The binder covers a patch of a bacterial SprT-like domain-containing protein where two strands run through a histidine-bearing loop into a helix. It is a 69-residue minibinder that lays its first and third helices across this surface. The structures and binding effects here are model predictions, and experiments might show something different.

Target: MSDILDPRHEALVAHLFTRACMVLGMPGFELRPLRRRVRGVGKLHSYKLGYTKLGEKRVTVDLYTPRTMKPRKLDAILRVICHEFAHHQAPPRVYRHGFRLVRMAHHPPFWMQYKKNVAALVRDESLGRYFSAPTP

Starting binder: QLTADEAEALLYLFMFHLRLEFGLSKKEFRKIYRKYWKKMAKKYPGMEESDFEHMFVHLLEDAEEEEEQ

Predicted structure:
């Protein structure tokens, strides 16, 4: 259906993903590159950079920019991976709002876990070099 | 005393409930969220604009999913 636009980029991301799984203690997970046709996404209201399902050991990530289909920066991809792993590490919770119960995927434990994941990758000697240096 | 990460997470939860409680437009909601973000960023160094943009997009997604019920 669609050809791989940048095989070197995708191979590198797959390699970094394997390392990220080791660093974050997520064995058995696979990376699935999001496949899109050249038609692109002109609609902005529901575009997702990545997703995961709690019943599956798989993270789907868009490796290219939405409109120009250029390789996304590696630190941006790694942050998406950290985000999706945080959903497995801090699953959605139900909160009360008035007379109803609401399910919240990005609750406080999720955000704390996400930040912990990013920090772990930044401190890793092989992955940290792909992140921008912190500004003071 | 809260860390910047804790402040961000608690603000997110507060804004999520605020969005569900009031029928604010996306533009009004972003303005209010950014206003509180800036106020807290003065008190908690380490709250960056890029984190705001990231969390805002996801808060919209969370709130929209609940509004559909």
């Amino acid at each position: 259906m669609s050809d791989i636009l940048d095989p070197r980029h995708e191979a590198l991301v797959a390699h970094l993903f394997t390392r990220a799984c080791m660093v974050l203690g997520m064995p058995g997970f696979e990376l699935r590159p999001l496949r899109r046709r050249v038609r692109g996404v002109g609609k902005l209201h529901s575009y997702k950079l990545g997703y995961t399902k709690l019943g599956e050991k798989r993270v789907t990530v868009d490796l290219y920019t939405p409109r120009t289909m250029k390789p996304r920066k590696l630190d941006a991809i790694l942050r998406v991976i950290c985000h999706e792993f945080a959903h497995h590490q801090a699953p959605p919770r139900v909160y009360r709002h008035g007379f109803r119960l609401v399910r919240m995927a990005h609750h406080p434990p999720f955000w704390m876990q996400y930040k912990k994941n990013v920090a772990a990758l930044v401190r890793d000697e092989s992955l940290g070099r792909y992140f921008s240096a912190p500004t003071p | 005393q809260l860390t910047a990460d804790e402040a961000e997470a608690l603000l997110y939860l507060f804004m999520f409930h605020l969005r569900l409680e009031f029928g604010l437009s996306k533009k009004e909601f972003r303005k209010i969220y950014r206003k509180y973000w800036k106020k807290m960023a003065k008190k908690y160094p380490g709250m960056e604009e890029s984190d705001f943009e990231h969390m805002f997009v996801h808060l919209l997604e969370d709130a929209e999913e609940e509004e559909e019920q």

Each design is compared with the reference, the best design so far, which is initially the starting binder.

The first design changes M to Q at position 55, where the methionine in helix 3 rests against the target's W111. Predicted binding is weaker, and the binder has no reliable placement. Glutamine is similar in length, but its polar amide is probably a poorer partner for the tryptophan ring.

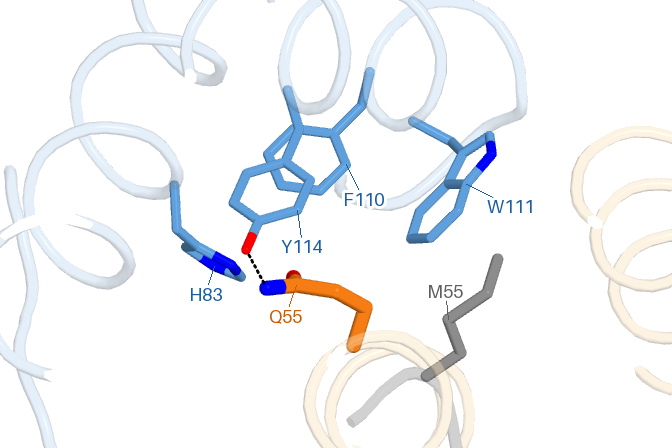
M to Q at position 55 near the target's W111 and Y114, with the old side chain gray, the new one orange and target residues blue. Dashes in these pictures mark polar contacts in a single prediction; a bond that most other predictions lack is treated as absent in the text.

Near the end of helix 3, the replacement is E to H at position 67, a residue with no steady target contact. Predicted affinity is essentially unchanged, and the reference stays. The histidine finds no partner either, which likely explains the indifference, although the binder's E66 stops leaning on the target's R103.

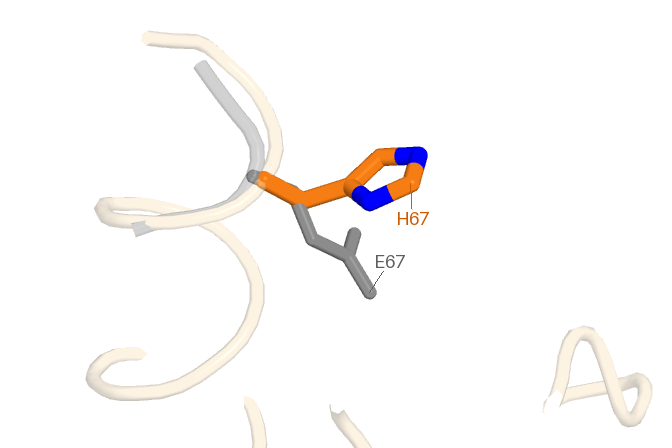
E to H at position 67, with no target residue close enough to draw.

Two replacements come together next: H to A at position 17 and D to L at position 62. H17 packs and hydrogen-bonds with the target's H97, while D62 lies against the target's H106 and hydrogen-bonds to both its ring and backbone. The pair is predicted to destabilize the complex greatly, leaving the pose uncertain. Neither new side chain can hydrogen-bond, but their effects cannot be separated.

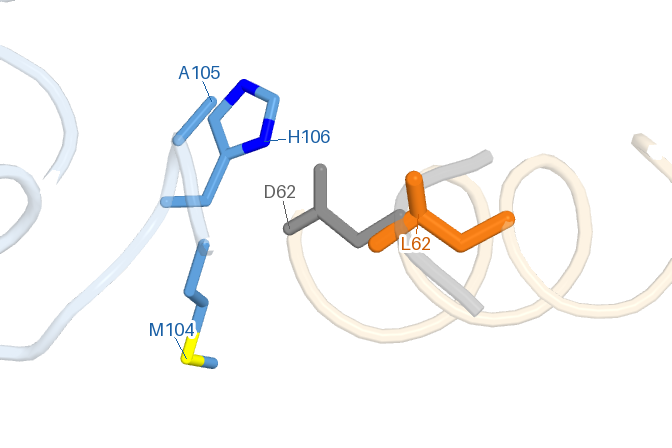
D to L at position 62, overlaid on the reference pose beside the target's A105 and H106.

In helix 1, A to Y at position 9 accompanies F to L at position 16. The alanine touches the target's P108, and the phenylalanine covers its V102 and M104. This is a much poorer predicted binder, with no dependable pose. Tyrosine may crowd the proline, leucine may cover too little of the strand, or both.

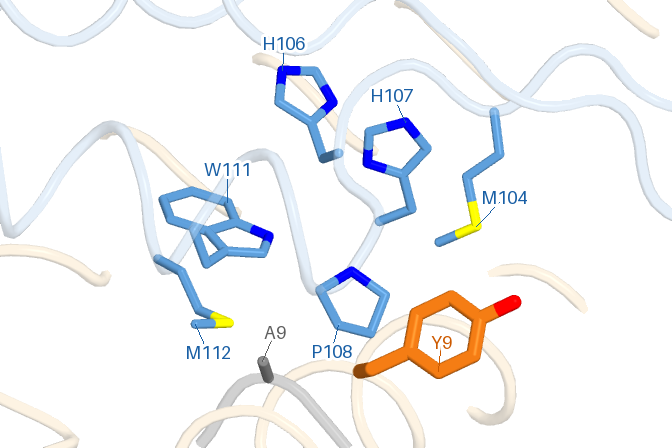
A to Y at position 9 near the target's P108, W111 and M112.

D to W at position 5 is paired with D to L at position 62. D5 contacts the target's M112 and forms a salt bridge with its K115, and D62 holds the H106 loop. Predicted affinity falls sharply, and the binder cannot be placed with confidence. Losing carboxylates at two separate anchoring points is a plausible cause.

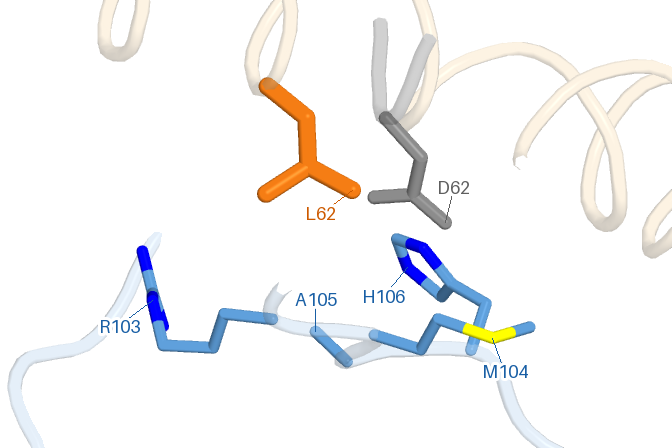
D to L at position 62 beside the target loop from M104 to H106.

The replacement L to F at position 20 alters a side chain that sits against the target's H97 and V102. Predicted binding is far weaker, without a trustworthy pose. Both residues are hydrophobic, so shape is the likely issue: a rigid ring may not fit where branched leucine does.

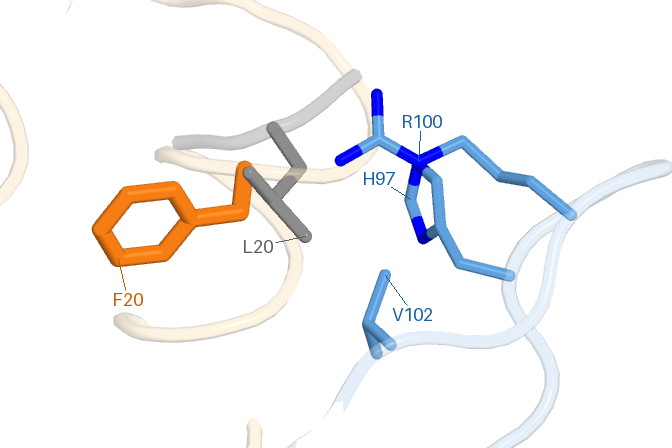
L to F at position 20, overlaid on the reference pose near the target's H97, R100 and V102.

H to S at position 17 and D to N at position 62 revisit the residues that hydrogen-bond to the target's H97 and H106. The design is predicted to destabilize the complex severely, and its pose is unresolved. Staying polar is not enough here. Serine may be too short, or asparagine may be unable to accept the same hydrogen bonds as aspartate.

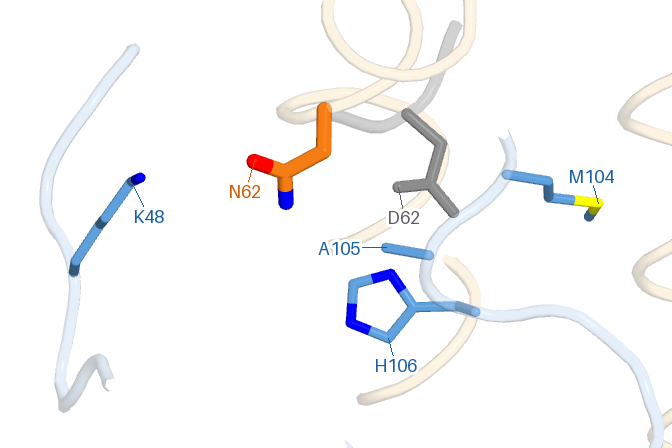
D to N at position 62, overlaid on the reference pose near the target's K48, A105 and H106.

Another design combines D to M at position 5 with M to Y at position 55, residues that respectively pair with the target's K115 and touch its W111. Predicted affinity drops steeply, with no convincing placement. The lost charge and the bulkier ring beside the tryptophan are both suspects.

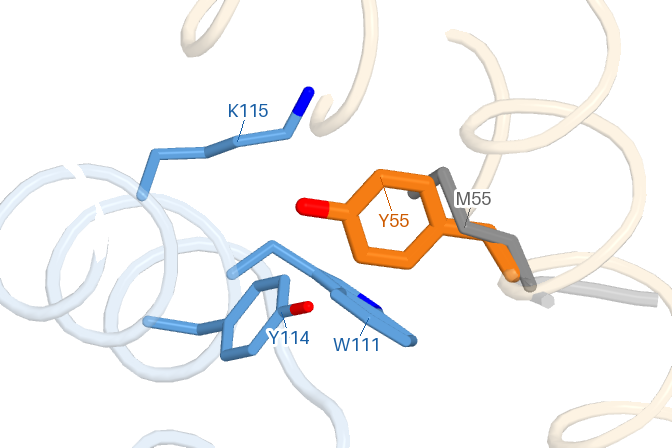
M to Y at position 55, overlaid on the reference pose near the target's W111, Y114 and K115.

Y to F at position 12 removes just a hydroxyl from a ring nestled among the target's M104, H106 and W111. The result is a far poorer predicted binder whose pose is in doubt. The tyrosine has no identified hydrogen bond to the target, so its contacts do not explain the size of the loss.

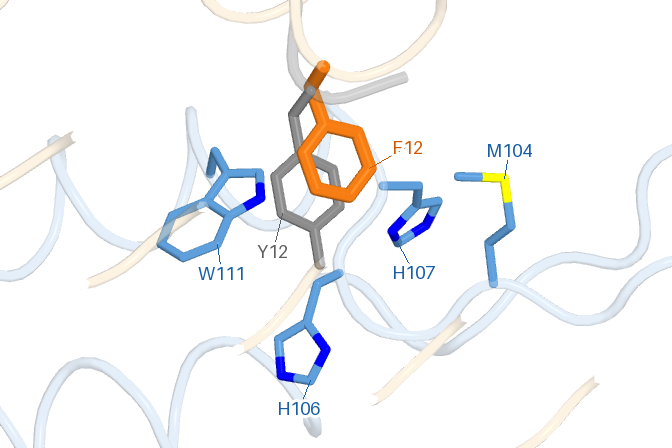
Y to F at position 12 among the target's M104, H106 and W111.

In helix 3, D to G at position 51 comes with H to V at position 54. D51 forms a salt bridge with the target's K115, and H54 lies against its W111 and Y114. Predicted binding is much weaker, and no reliable pose emerges. Besides removing a charge and a ring, the replacements introduce residues less suited to a helix, which may contribute.

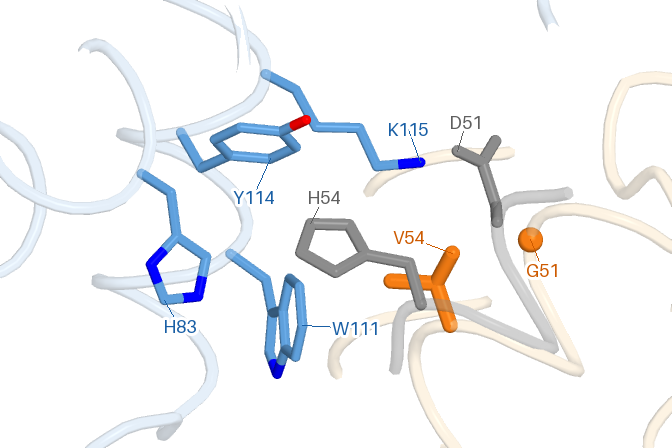
D to G at position 51 and H to V at position 54 near the target's W111, Y114 and K115.

H to F at position 17 alters the residue that packs and hydrogen-bonds with the target's H97. Predicted affinity rises greatly, and this design becomes the reference. The phenylalanine lies against the target's Y95, while the binder's E21 still hydrogen-bonds to H97. The binder's L20 loses touch with the target's V102, as does its E66 with R103. A large nonpolar ring apparently gains more from this aromatic strand than histidine does, and the earlier alanine and serine could offer no such packing.

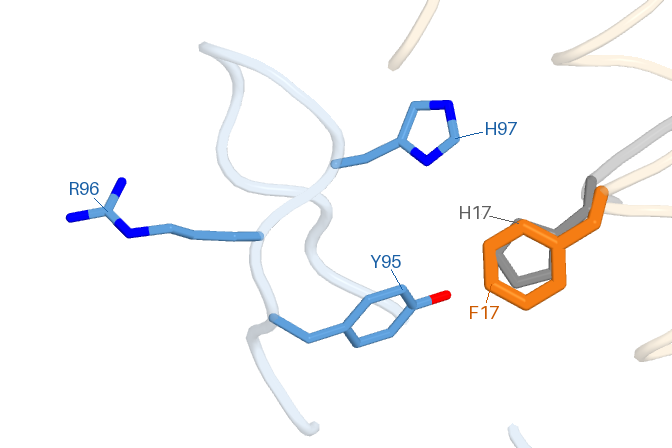
H to F at position 17 beside the target's Y95, R96 and H97.

With F17 carried forward, the next design has M to A at position 40, in helix 2, and V to L at position 57. Neither original residue steadily touches the target. The pair is predicted to destabilize the complex markedly, and the placement becomes uncertain. Interface contacts offer no explanation, though the binder's own packing may be disturbed.

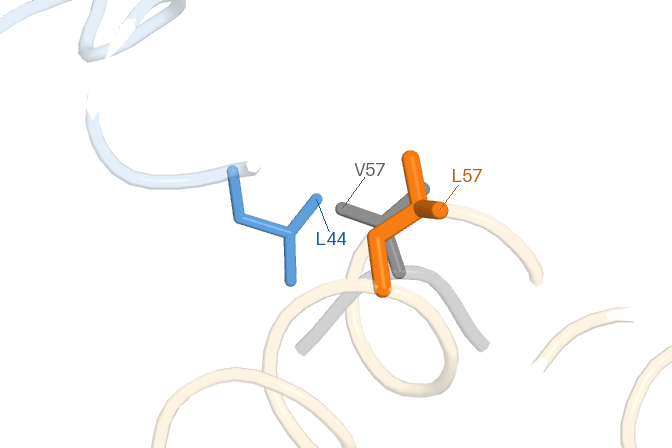
V to L at position 57 with the target's L44.

E to F at position 8 is combined with H to S at position 58. E8 forms a salt bridge with the target's K115, and H58 sits among its H83, H106 and W111. Predicted binding is far weaker. F8 finds no steady partner, and the binder's D5 also loses its bridge to K115. S58 keeps H106 and W111 but gives up H83, which the binder's H54 now touches, and its L20 regains the target's V102. Poorer charge pairing may contribute, but the serine could be responsible too.

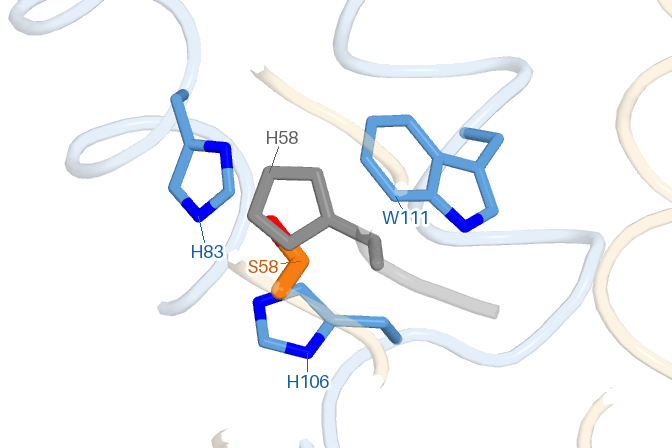
H to S at position 58 near the target's H83, H106 and W111.

On its own, H to S at position 58 removes the ring that meets the target's H83, H106 and W111. Predicted affinity falls a long way, and the pose is unreliable. Serine may fill this space poorly in the present background, so the previous loss cannot simply be blamed on F8.

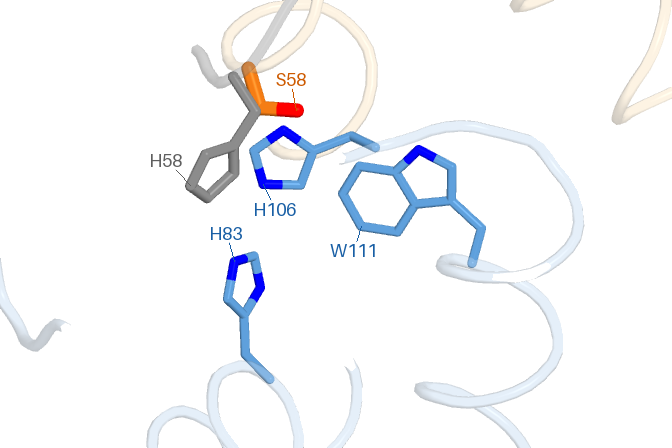
H to S at position 58, overlaid on the reference pose near the target's H83, H106 and W111.

Y to M at position 12 and E to R at position 21 replace the ring lying on the target's M104, H106 and W111 and the glutamate bonded to its H97. This is a much poorer predicted binder, with no settled pose. Methionine lacks the flat aromatic face, and arginine brings positive charge to strands already rich in it. Either could matter.

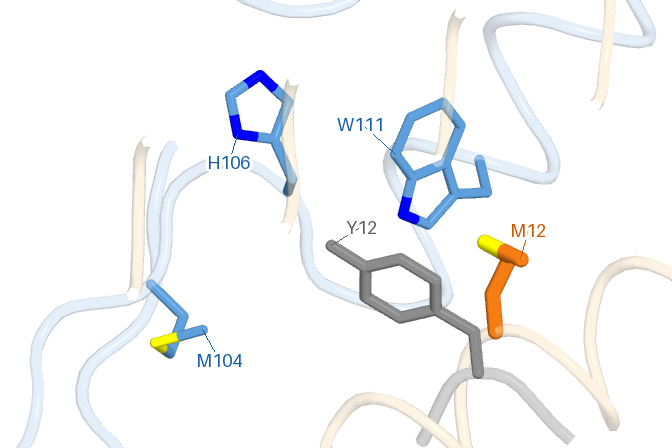
Y to M at position 12 near the target's M104, H106 and W111.

H to S at position 58 is joined by E to A at position 66. H58 meets the target's H83, H106 and W111, while E66 forms a salt bridge with its R100 and touches V102. The pair is predicted to stabilize the complex, and it becomes the reference. S58 retains H106 and W111, and A66 keeps V102 while making a backbone hydrogen bond to R100. The binder's H54 gains the target's H83, L20 gains contact with H97, and D62 adds a hydrogen bond to the A105 backbone. Since serine alone lowers predicted affinity, A66 makes the difference in that background, perhaps because two smaller side chains let helix 3 settle differently. A66 is never tested alone, so whether S58 helps is unknown.

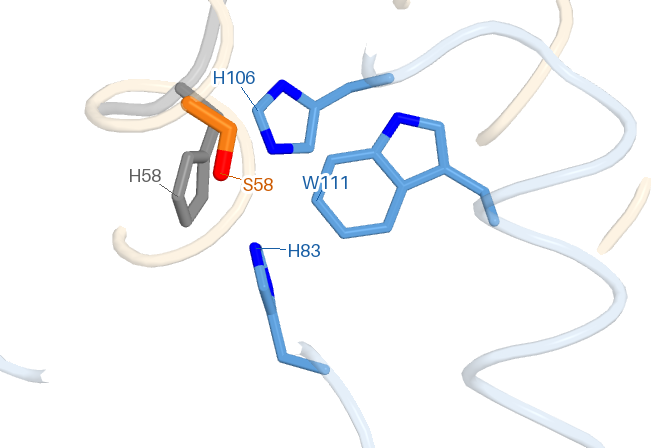
H to S at position 58, in the design carrying A66, near the target's H83, H106 and W111.

This design, carrying F17, S58 and A66, is the best overall, with a confidently modelled interface and far stronger predicted binding than the start.

Final binder: QLTADEAEALLYLFMFFLRLEFGLSKKEFRKIYRKYWKKMAKKYPGMEESDFEHMFVSLLEDAEEAEEQ

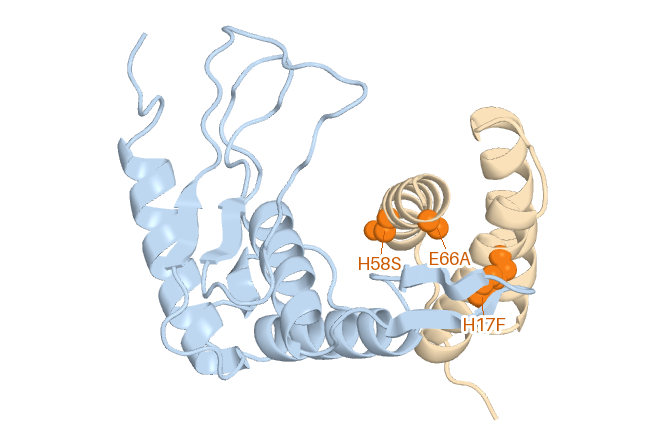
The final complex, with the target pale blue, the binder pale orange and the changed side chains as orange spheres.

The predictions favor a binder that covers the target's strands with nonpolar side chains: F17 against Y95 and H97, L13 and F16 over M104, and leucine rather than phenylalanine at position 20. Around the target's W111, they favor tyrosine at position 12 and methionine at position 55, where even similar side chains lower predicted affinity.

They also favor keeping the polar contacts: D5, E8 and D51 around the target's K115, E21 at H97, H54 by H83 and Y114, and D62 on the A105 and H106 loop. That evidence is less direct, since these positions are only changed in paired replacements. The same caution applies to keeping position 9 small and preserving the binder's M40 and V57. Position 67 tolerates histidine, while serine at position 58 is best avoided unless alanine accompanies it at position 66.